# Reviewing a nanobody against a VRR-NUC domain protein

The binder, a nanobody, covered a patch of a VRR-NUC domain containing protein where two strands, their adjoining loops and the C-terminal helix came together. Charged residues lay beside an exposed hydrophobic area. Structures and effects on binding all came from prediction, so they are plausible estimates rather than measurements.

Target sequence: MIRERDIEAKVVALAKKAGWLSYKFVSPSQRGVPDRIFIRDGCVIFIEFKAPGKTPTPLQAATISKLRKADCTVHVCDSVESACNALWI

Starting nanobody: QVQLVESGGALVQPGGSLRLSCAASGFTLNSVDSRWYRQAPGKEREWVAGMMKGGKGTSYEDSVKGRFTISRDDARNTVYLQMNSLKPEDTAVYYCNVLLENNYWGQGTQVTVSS

Here is the predicted structure of the unmutated complex.
Amino acid sequence: MIRERDIEAKVVALAKKAGWLSYKFVSPSQRGVPDRIFIRDGCVIFIEFKAPGKTPTPLQAATISKLRKADCTVHVCDSVESACNALWI
Amino acid sequence: QVQLVESGGALVQPGGSLRLSCAASGFTLNSVDSRWYRQAPGKEREWVAGMMKGGKGTSYEDSVKGRFTISRDDARNTVYLQMNSLKPEDTAVYYCNVLLENNYWGQGTQVTVSS
């Protein structure tokens, strides 16, 4: 069974190799923020990682919607392949 | 329905220039990140250049940085790749790509740099 954390760890390694700065994204006062922020050449992409076939909780979906309305790029990724595509790898 | 159509690929000599176009329909390019990829014969597809939605930033693969420029014309709903100082290793089929609910790819346009 492939876990979200296994997908995330692999993607972070690949993204760093491809030149992306990556941080865990945490909001102490707001729940449902995406798991990670990725930065390359001033380009910023948020990724919410999920186990295969899983989708965001309602709280996560609401927070993602707010970020997108603020003109941020946010992707939900349930595979290494989909996350790498989101990160232009 | 979403559609991407690349054009502008040609045969050029090393040191030459080309501008590729990707005309989009069924969505607004300014609302998504736009990407260019390329695939040489016998090789895996590789990312070349990206532009953040709203024109908020661009990034390039290291081997093309300084030679290639991604740009967009919102009135024509078209993204471009200006390729200067072309080298034989730039020979490939070039694809534009967007990620909406799904990945969408154009059919590709062939660039050949022959020494």
């Amino acid at each position: 069974m492939i876990r979200e954390r296994d997908i995330e760890a692999k993607v972070v390694a690949l993204a760093k190799k491809a030149g992306w700065l990556s941080y865990k994204f945490v909001s102490p006062s707001q729940r449902g923020v995406p798991d990670r922020i990725f930065i390359r050449d001033g380009c910023v992409i948020f990724i919410e990682f999920k186990a295969p076939g899983k989708t965001p909780t309602p709280l996560q979906a609401a927070t993602i919607s707010k970020l997108r309305k603020a003109d941020c790029t946010v992707h939900v990724c349930d595979s290494v392949e989909s996350a790498c595509n989101a990160l232009w790898i | 329905q979403v559609q991407l159509v690349e054009s502008g690929g040609a045969l050029v000599q090393p040191g030459g220039s080309l501008r590729l176009s990707c005309a989009a329909s069924g969505f607004t390019l300014n609302s998504v990140d736009s990407r260019w990829y390329r695939q040489a014969p016998g090789k895996e597809r590789e990312w070349v250049a990206g532009m953040m939605k709203g024109g908020k930033g661009t990034s390039y693969e290291d081997s093309v940085k300084g030679r290639f420029t991604i740009s967009r014309d919102d009135a024509r709903n078209t993204v471009y790749l200006q390729m200067n100082s072309l080298k034989p290793e730039d020979t490939a089929v070039y694809y534009c790509n967007v990620l909406l609910e799904n990945n969408y790819w154009g059919q590709g346009t062939q660039v050949t740099v022959s020494s």

Numbering is sequential along each chain, not by an antibody scheme. At the start, the binder's CDR1 touched target T73, N85 and W88, and CDR2 stretched from target R40 and D41 across C43 and I45 to D71. CDR3 met target H75, N85 and A86, while framework residues reached R40, D41 and W88. All changes were in the binder, and each round was compared with the reference, the best design up to then.

## Round 1: M52L and K53R

This pair was predicted to be tolerated, with no real gain, and the reference stayed. In CDR2, L52 filled the same hydrophobic spot as methionine, against target C43, I45 and W88. R53 exchanged lysine's contacts with target D71 and C72 for a hydrogen bond to the R68 backbone and contact with T73. Binder K56 lost its hydrogen bond to the target D71 backbone.

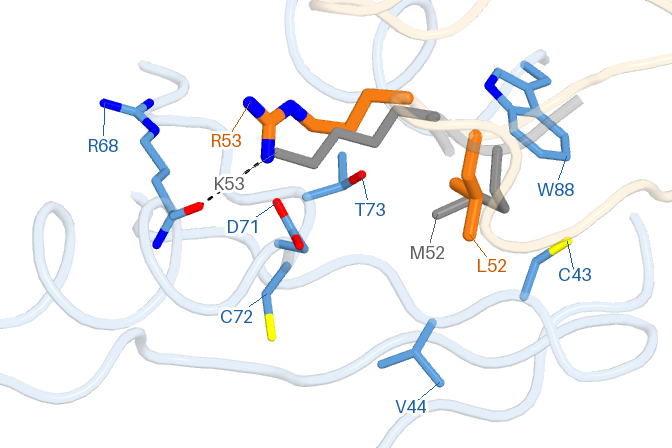
M52L and K53R near target C43, R68, D71, C72, T73 and W88, with old side chains gray, new ones orange and target residues blue. Dashes in these pictures mark polar contacts in a single prediction; some don't hold up in repeat predictions, and the text doesn't count them.

## Round 2: R35Q and S59Y

The calculation strongly disfavored these changes, and both were dropped. In CDR1, R35 had hydrogen-bonded to target N85 and rested on W88. In CDR2, S59 had hydrogen-bonded to target R40 and D41. The variant could not be placed reliably, so a disruptive tyrosine in place of that small serine was only one possible explanation.

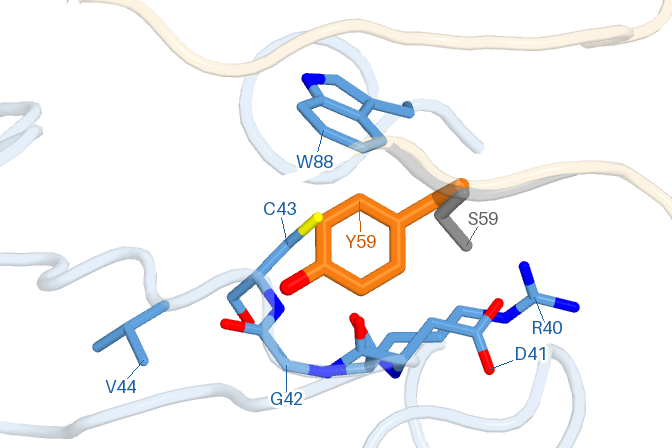
S59Y, laid onto the earlier pose, near target R40, D41, C43 and W88.

## Round 3: D33H and L99W

These changes were predicted to be very damaging and were not kept. D33 in CDR1 had hydrogen-bonded to target T73 and touched W88, while L99 in CDR3 had lain against target H75 and A86. Two larger rings may have been hard to accommodate, but no dependable pose emerged to show it.

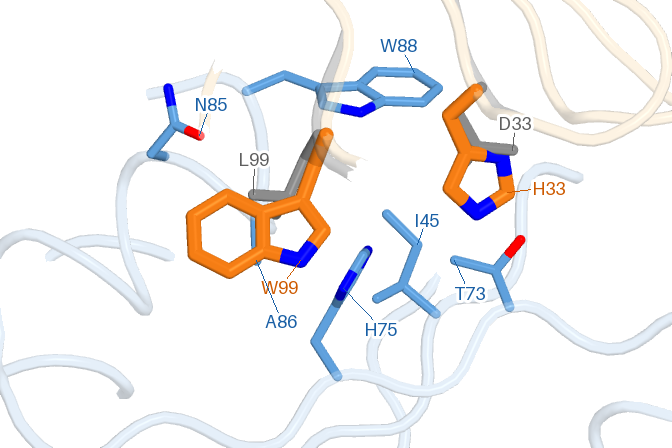
D33H and L99W, laid onto the earlier pose, near target T73, H75, A86 and W88.

## Round 4: K56D and L99I

The pair was heavily disfavored by the calculation and discarded, with its placement uncertain. K56 in CDR2 had formed a salt bridge with target D71, so aspartate could have turned attraction into repulsion. The effect of reshaping L99 beside target H75 and A86 could not be separated from that.

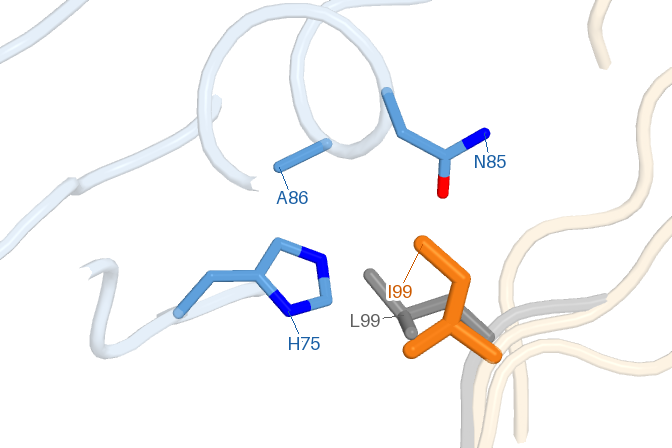
L99I, laid onto the earlier pose, near target H75, N85 and A86.

## Round 5: T58K, S59N and L99M

The prediction for this trio was severely damaging, leaving the reference unchanged. T58 in CDR2 had only grazed target D41 and C43, whereas S59 had bonded to R40 and D41 and L99 had touched H75 and A86. Without a trustworthy pose, the loss could not be traced to any one change.

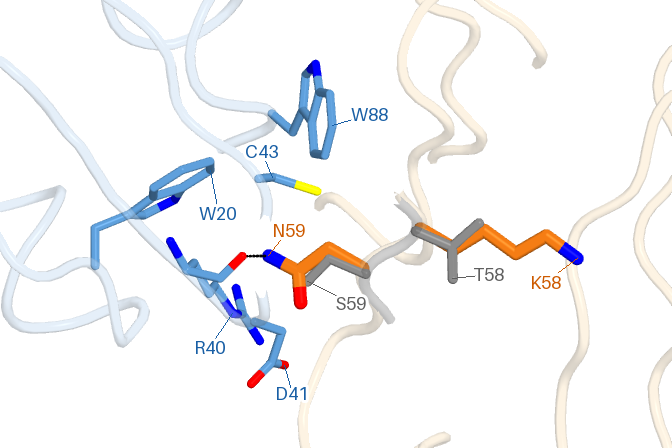
S59N and T58K near target W20, R40, D41, C43 and W88.

## Round 6: R35M and M52L

The calculation favored this pair, and it became the reference. M35 gave up arginine's hydrogen bonds to target N85 but stayed against W88, and L52 preserved the contacts with target C43, I45 and W88. Binder L99 gained contact with target N85, while S59 left W88 and K56 lost its bond to the D71 backbone.

Since M52L had also appeared in the neutral first round, R35M was the likelier contributor, though it was never tested alone. A flexible, uncharged side chain plausibly suited the tryptophan ring better than a partly buried charge.

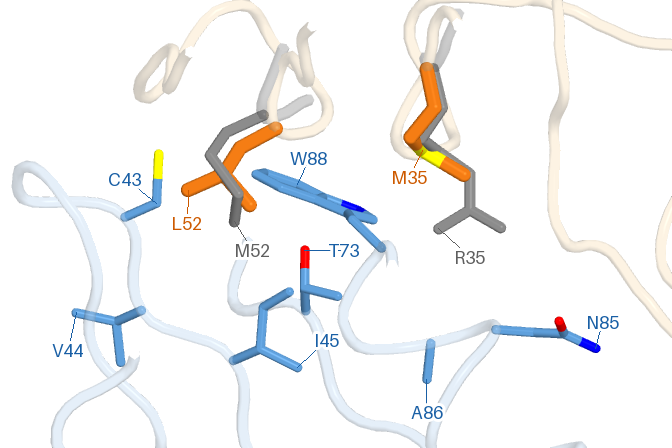
M52L and R35M near target C43, I45, N85 and W88.

## Round 7: K53R and G54H

These CDR2 changes were predicted to be advantageous, and both were carried forward. K53 had lain along target D71 and C72, bonding to the C72 backbone. R53 bonded to the backbones of both R68 and C72 and touched T73, as suits a side chain with several hydrogen-bond donors. H54 reached target D71, where glycine had made no lasting contact, although binder D33 lost touch with target W88. K53R had brought no net gain in round 1, so its value may have depended on context.

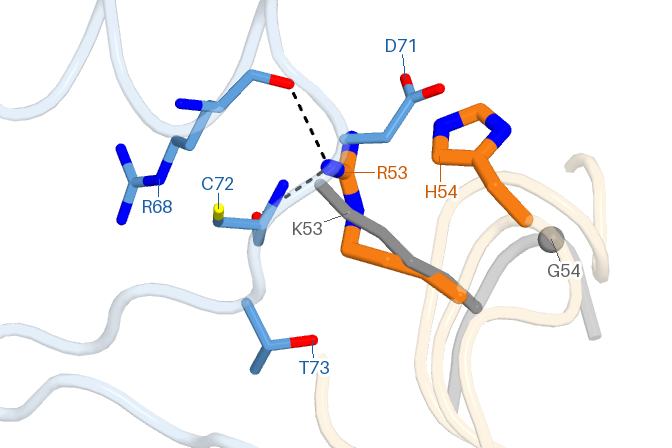
K53R and G54H near target R68, D71, C72 and T73.

## Round 8: D33E, H54R and S59I

This combination was strongly disfavored by the calculation and set aside. E33 moved its hydrogen bond from target T73 to H75, and R54 added a salt bridge with target D71. I59 spread over target W20, R40, C43 and W88 but could not keep serine's hydrogen bonds to R40 and D41.

Binder Y60 also lost its backbone bond to target R40, Y37 left W88, and L99 left N85. The new contacts apparently did not make up for disturbing the existing ones.

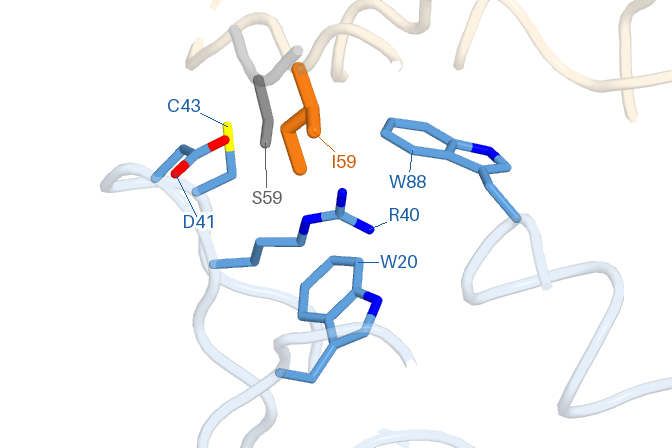
S59I near target W20, R40, D41, C43 and W88.

## Round 9: M35R and R53K

Restoring these two starting residues was predicted to be highly damaging, so M35 and R53 stayed. R35 touched target W88 and regained a bond to the N85 backbone, but binder L99 and N103 no longer lay against N85. K53 kept the bond to the target C72 backbone and touched D71, while losing R68 and T73. The result supported M35 and R53 jointly, without separating them.

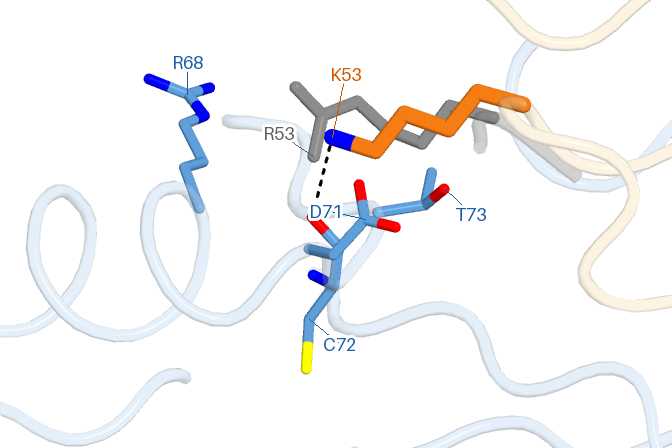
R53K near target R68, D71, C72 and T73.

## Round 10: H54N, K56L and L99V

The trio was favored by the calculation and became the new reference. H54 and K56 had both rested on target D71, but N54 only brushed it and L56 had no persistent target contact. Binder R53 now formed a salt bridge with D71 and left T73, while binder D33 regained target W88. The smaller V99 kept target H75 and N85 but not A86.

Clearing the space around D71 may have let R53 pair with it, even with the like charge of target R68 nearby. No single change could be credited.

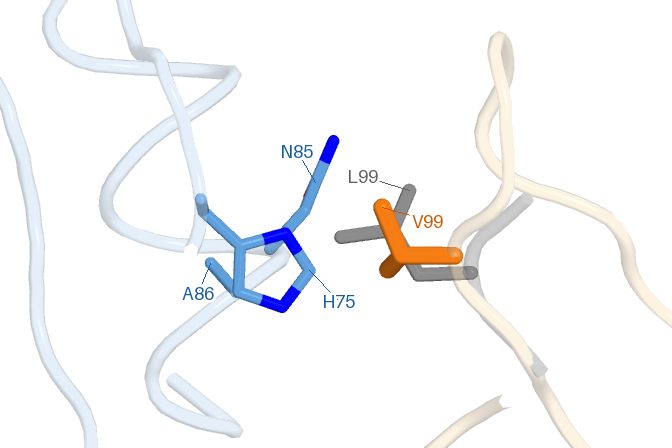
L99V near target H75, N85 and A86.

## Round 11: N54R and S59T

A large disadvantage was predicted for this pair, and neither change was kept. R54 turned a glancing contact with target D71 into a salt bridge. T59 retained serine's bond to target D41, added one to R40, and touched C43 and W88. Against these gains, binder D33 lost its hold on target T73 and binder Y37 left W88. The interface may have shifted at the expense of those contacts.

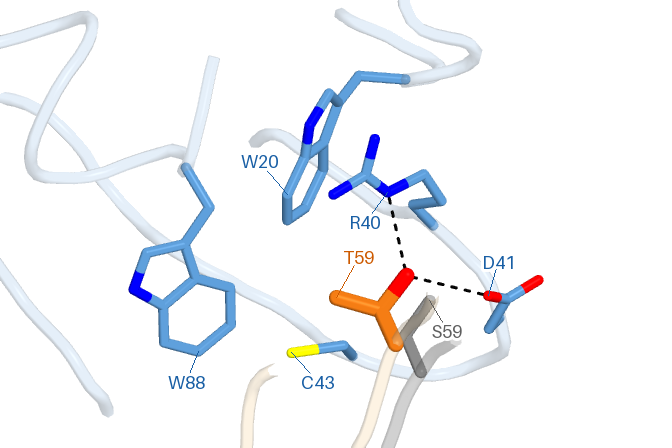
S59T near target W20, R40, D41, C43 and W88.

## Round 12: L52F and R53F

The calculation came out heavily against the two phenylalanines, and the reference stood. L52 had fitted among target C43, I45 and W88, where a rigid ring may have been too bulky. F53 could not replace arginine's salt bridge with target D71. Both explanations were tentative because the variant had no reliable placement.

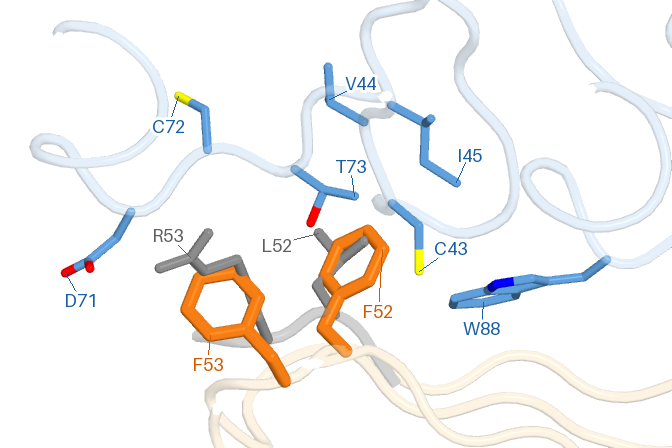
L52F and R53F near target C43, I45, D71, T73 and W88.

## Round 13: R53N, N54Y and S59F

These changes were predicted to be very damaging and were abandoned. They removed the charge paired with target D71, put a ring where N54 had skimmed that residue, and took away the hydroxyl bonded to target D41. Losing polar contacts at both ends of CDR2 might explain why no convincing pose was found.

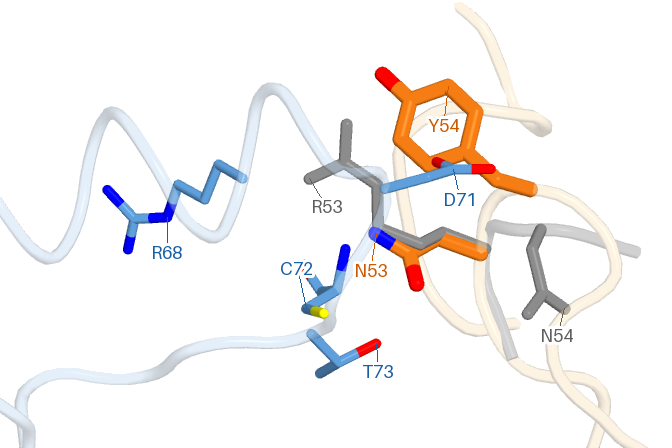
R53N and N54Y, laid onto the earlier pose, near target R68, D71, C72 and T73.

## Round 14: L52Y, G57Y and S59G

This CDR2 set was strongly disfavored by the calculation and went no further. Tyrosines replaced the leucine against target C43, I45 and W88 and a glycine that had grazed C43, while G59 lacked the hydroxyl for target D41. The pose was uncertain, but the result matched round 12 in arguing against a ring at position 52.

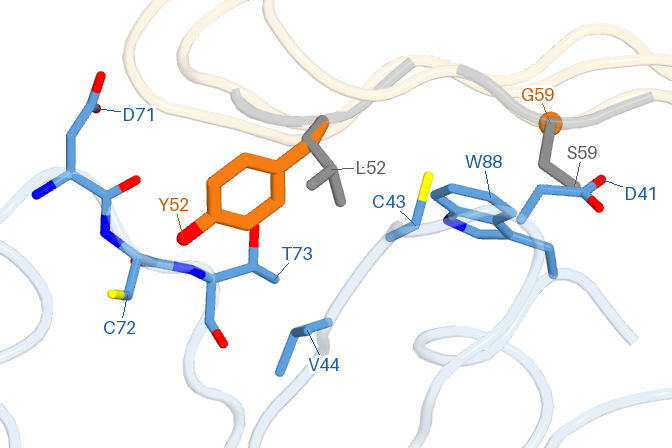
L52Y and S59G near target D41, C43, T73 and W88.

## Round 15: M35L, R53L and T58F

The trio was predicted to be damaging and was not adopted. L35 still touched target W88, and F58, like threonine, hardly reached target D41 and C43. L53 lay against target D71 and T73 without a salt bridge, and binder L52 slipped off target I45. Those two losses offered the most plausible explanation.

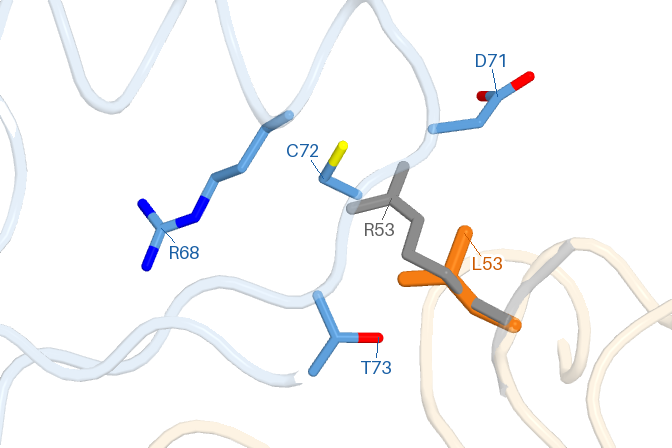
R53L near target R68, D71, C72 and T73.

## Round 16: T58Y and V99Y

The calculation disfavored these tyrosines, so the reference held. Y58 remained as marginal to target D41 and C43 as threonine had been. Y99 kept valine's contacts with target H75 and N85 and added S82 and A86, while binder N54 settled against target D71. The contacts did not explain the decline.

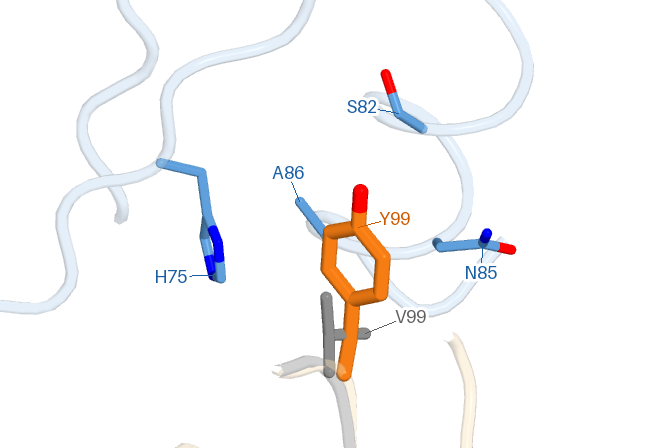
V99Y near target H75, S82, N85 and A86.

## Round 17: N54P and S59T

Severe damage was predicted for this pair, which was dropped without yielding a credible pose. N54 had made little contact with target D71, but proline could have distorted the CDR2 turn. S59T, at the residue bonded to target D41, was shared with round 11 and was also suspect.

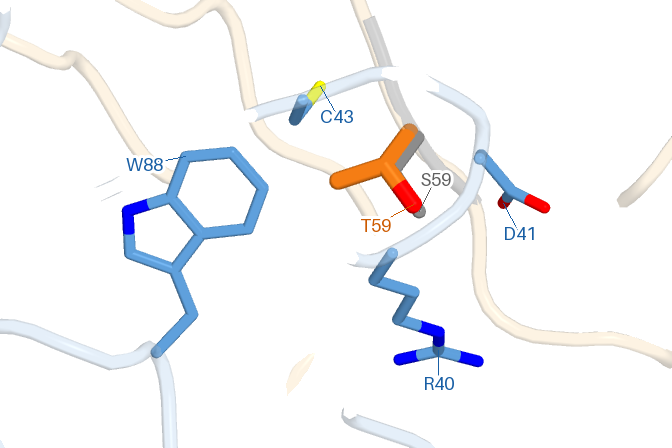
S59T, laid onto the earlier pose, near target R40, D41, C43 and W88.

## Round 18: T58V and S59E

These changes were sharply disfavored by the calculation and were not retained. V58 replaced a threonine at the fringe of target D41 and C43. E59 put a negative charge where serine had hydrogen-bonded to the acidic D41. Repulsion was plausible, but the placement was too uncertain to confirm it.

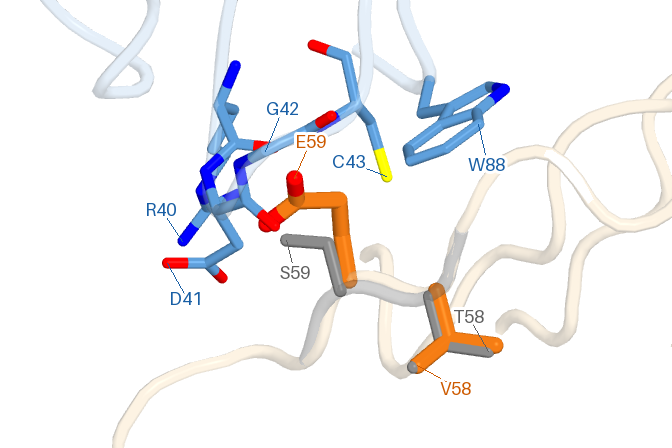
S59E and T58V, laid onto the earlier pose, near target R40, D41, C43 and W88.

## What the target wants from a binder

The best design was the reference from round 10, carrying R35M, M52L, K53R, G54N, K56L and L99V. The calculation favored it by a wide margin over the start and placed its interface with confidence.

Final nanobody: QVQLVESGGALVQPGGSLRLSCAASGFTLNSVDSMWYRQAPGKEREWVAGMLRNGLGTSYEDSVKGRFTISRDDARNTVYLQMNSLKPEDTAVYYCNVVLENNYWGQGTQVTVSS

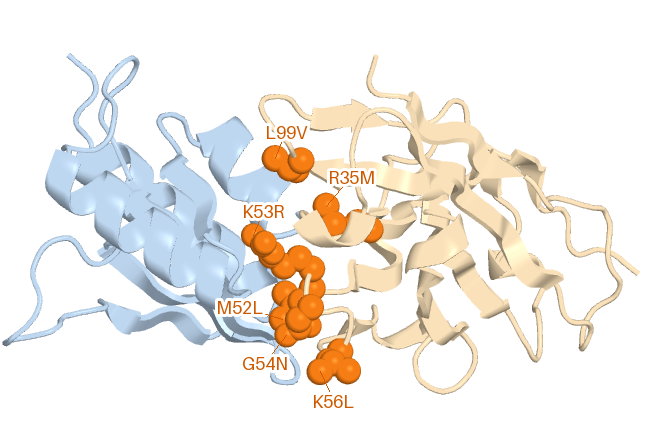
The final complex, with the target pale blue, the binder pale orange and side chains that differ from the start as orange spheres.

The predictions favored a hydrophobic center around target W88, formed by binder M35, Y37, W47 and L52, with L52 also covering target C43 and I45. Methionine was preferred at 35, and leucine or methionine suited 52. Designs with an aromatic residue at 52 fared badly.

Polar contacts surrounded that center. The favored arrangement had binder D33 bonded to target T73 and R53 paired with target D71. On the opposite side, binder S59 and K65 engaged target D41, and the Y60 backbone held target R40. In CDR3, a compact V99 lay against target H75 and N85, and N103 bonded to N85.

The predictions argued most consistently for keeping serine at 59. Every design that replaced it was strongly disfavored, although each carried other changes too. They also argued against an uncharged residue at 53, a large ring at 99, or an arginine at 54 to add another salt bridge to target D71, and changes at 58 showed no benefit. Extra contacts alone did not improve the prediction, particularly when established ones with target R40, T73 or W88 were lost.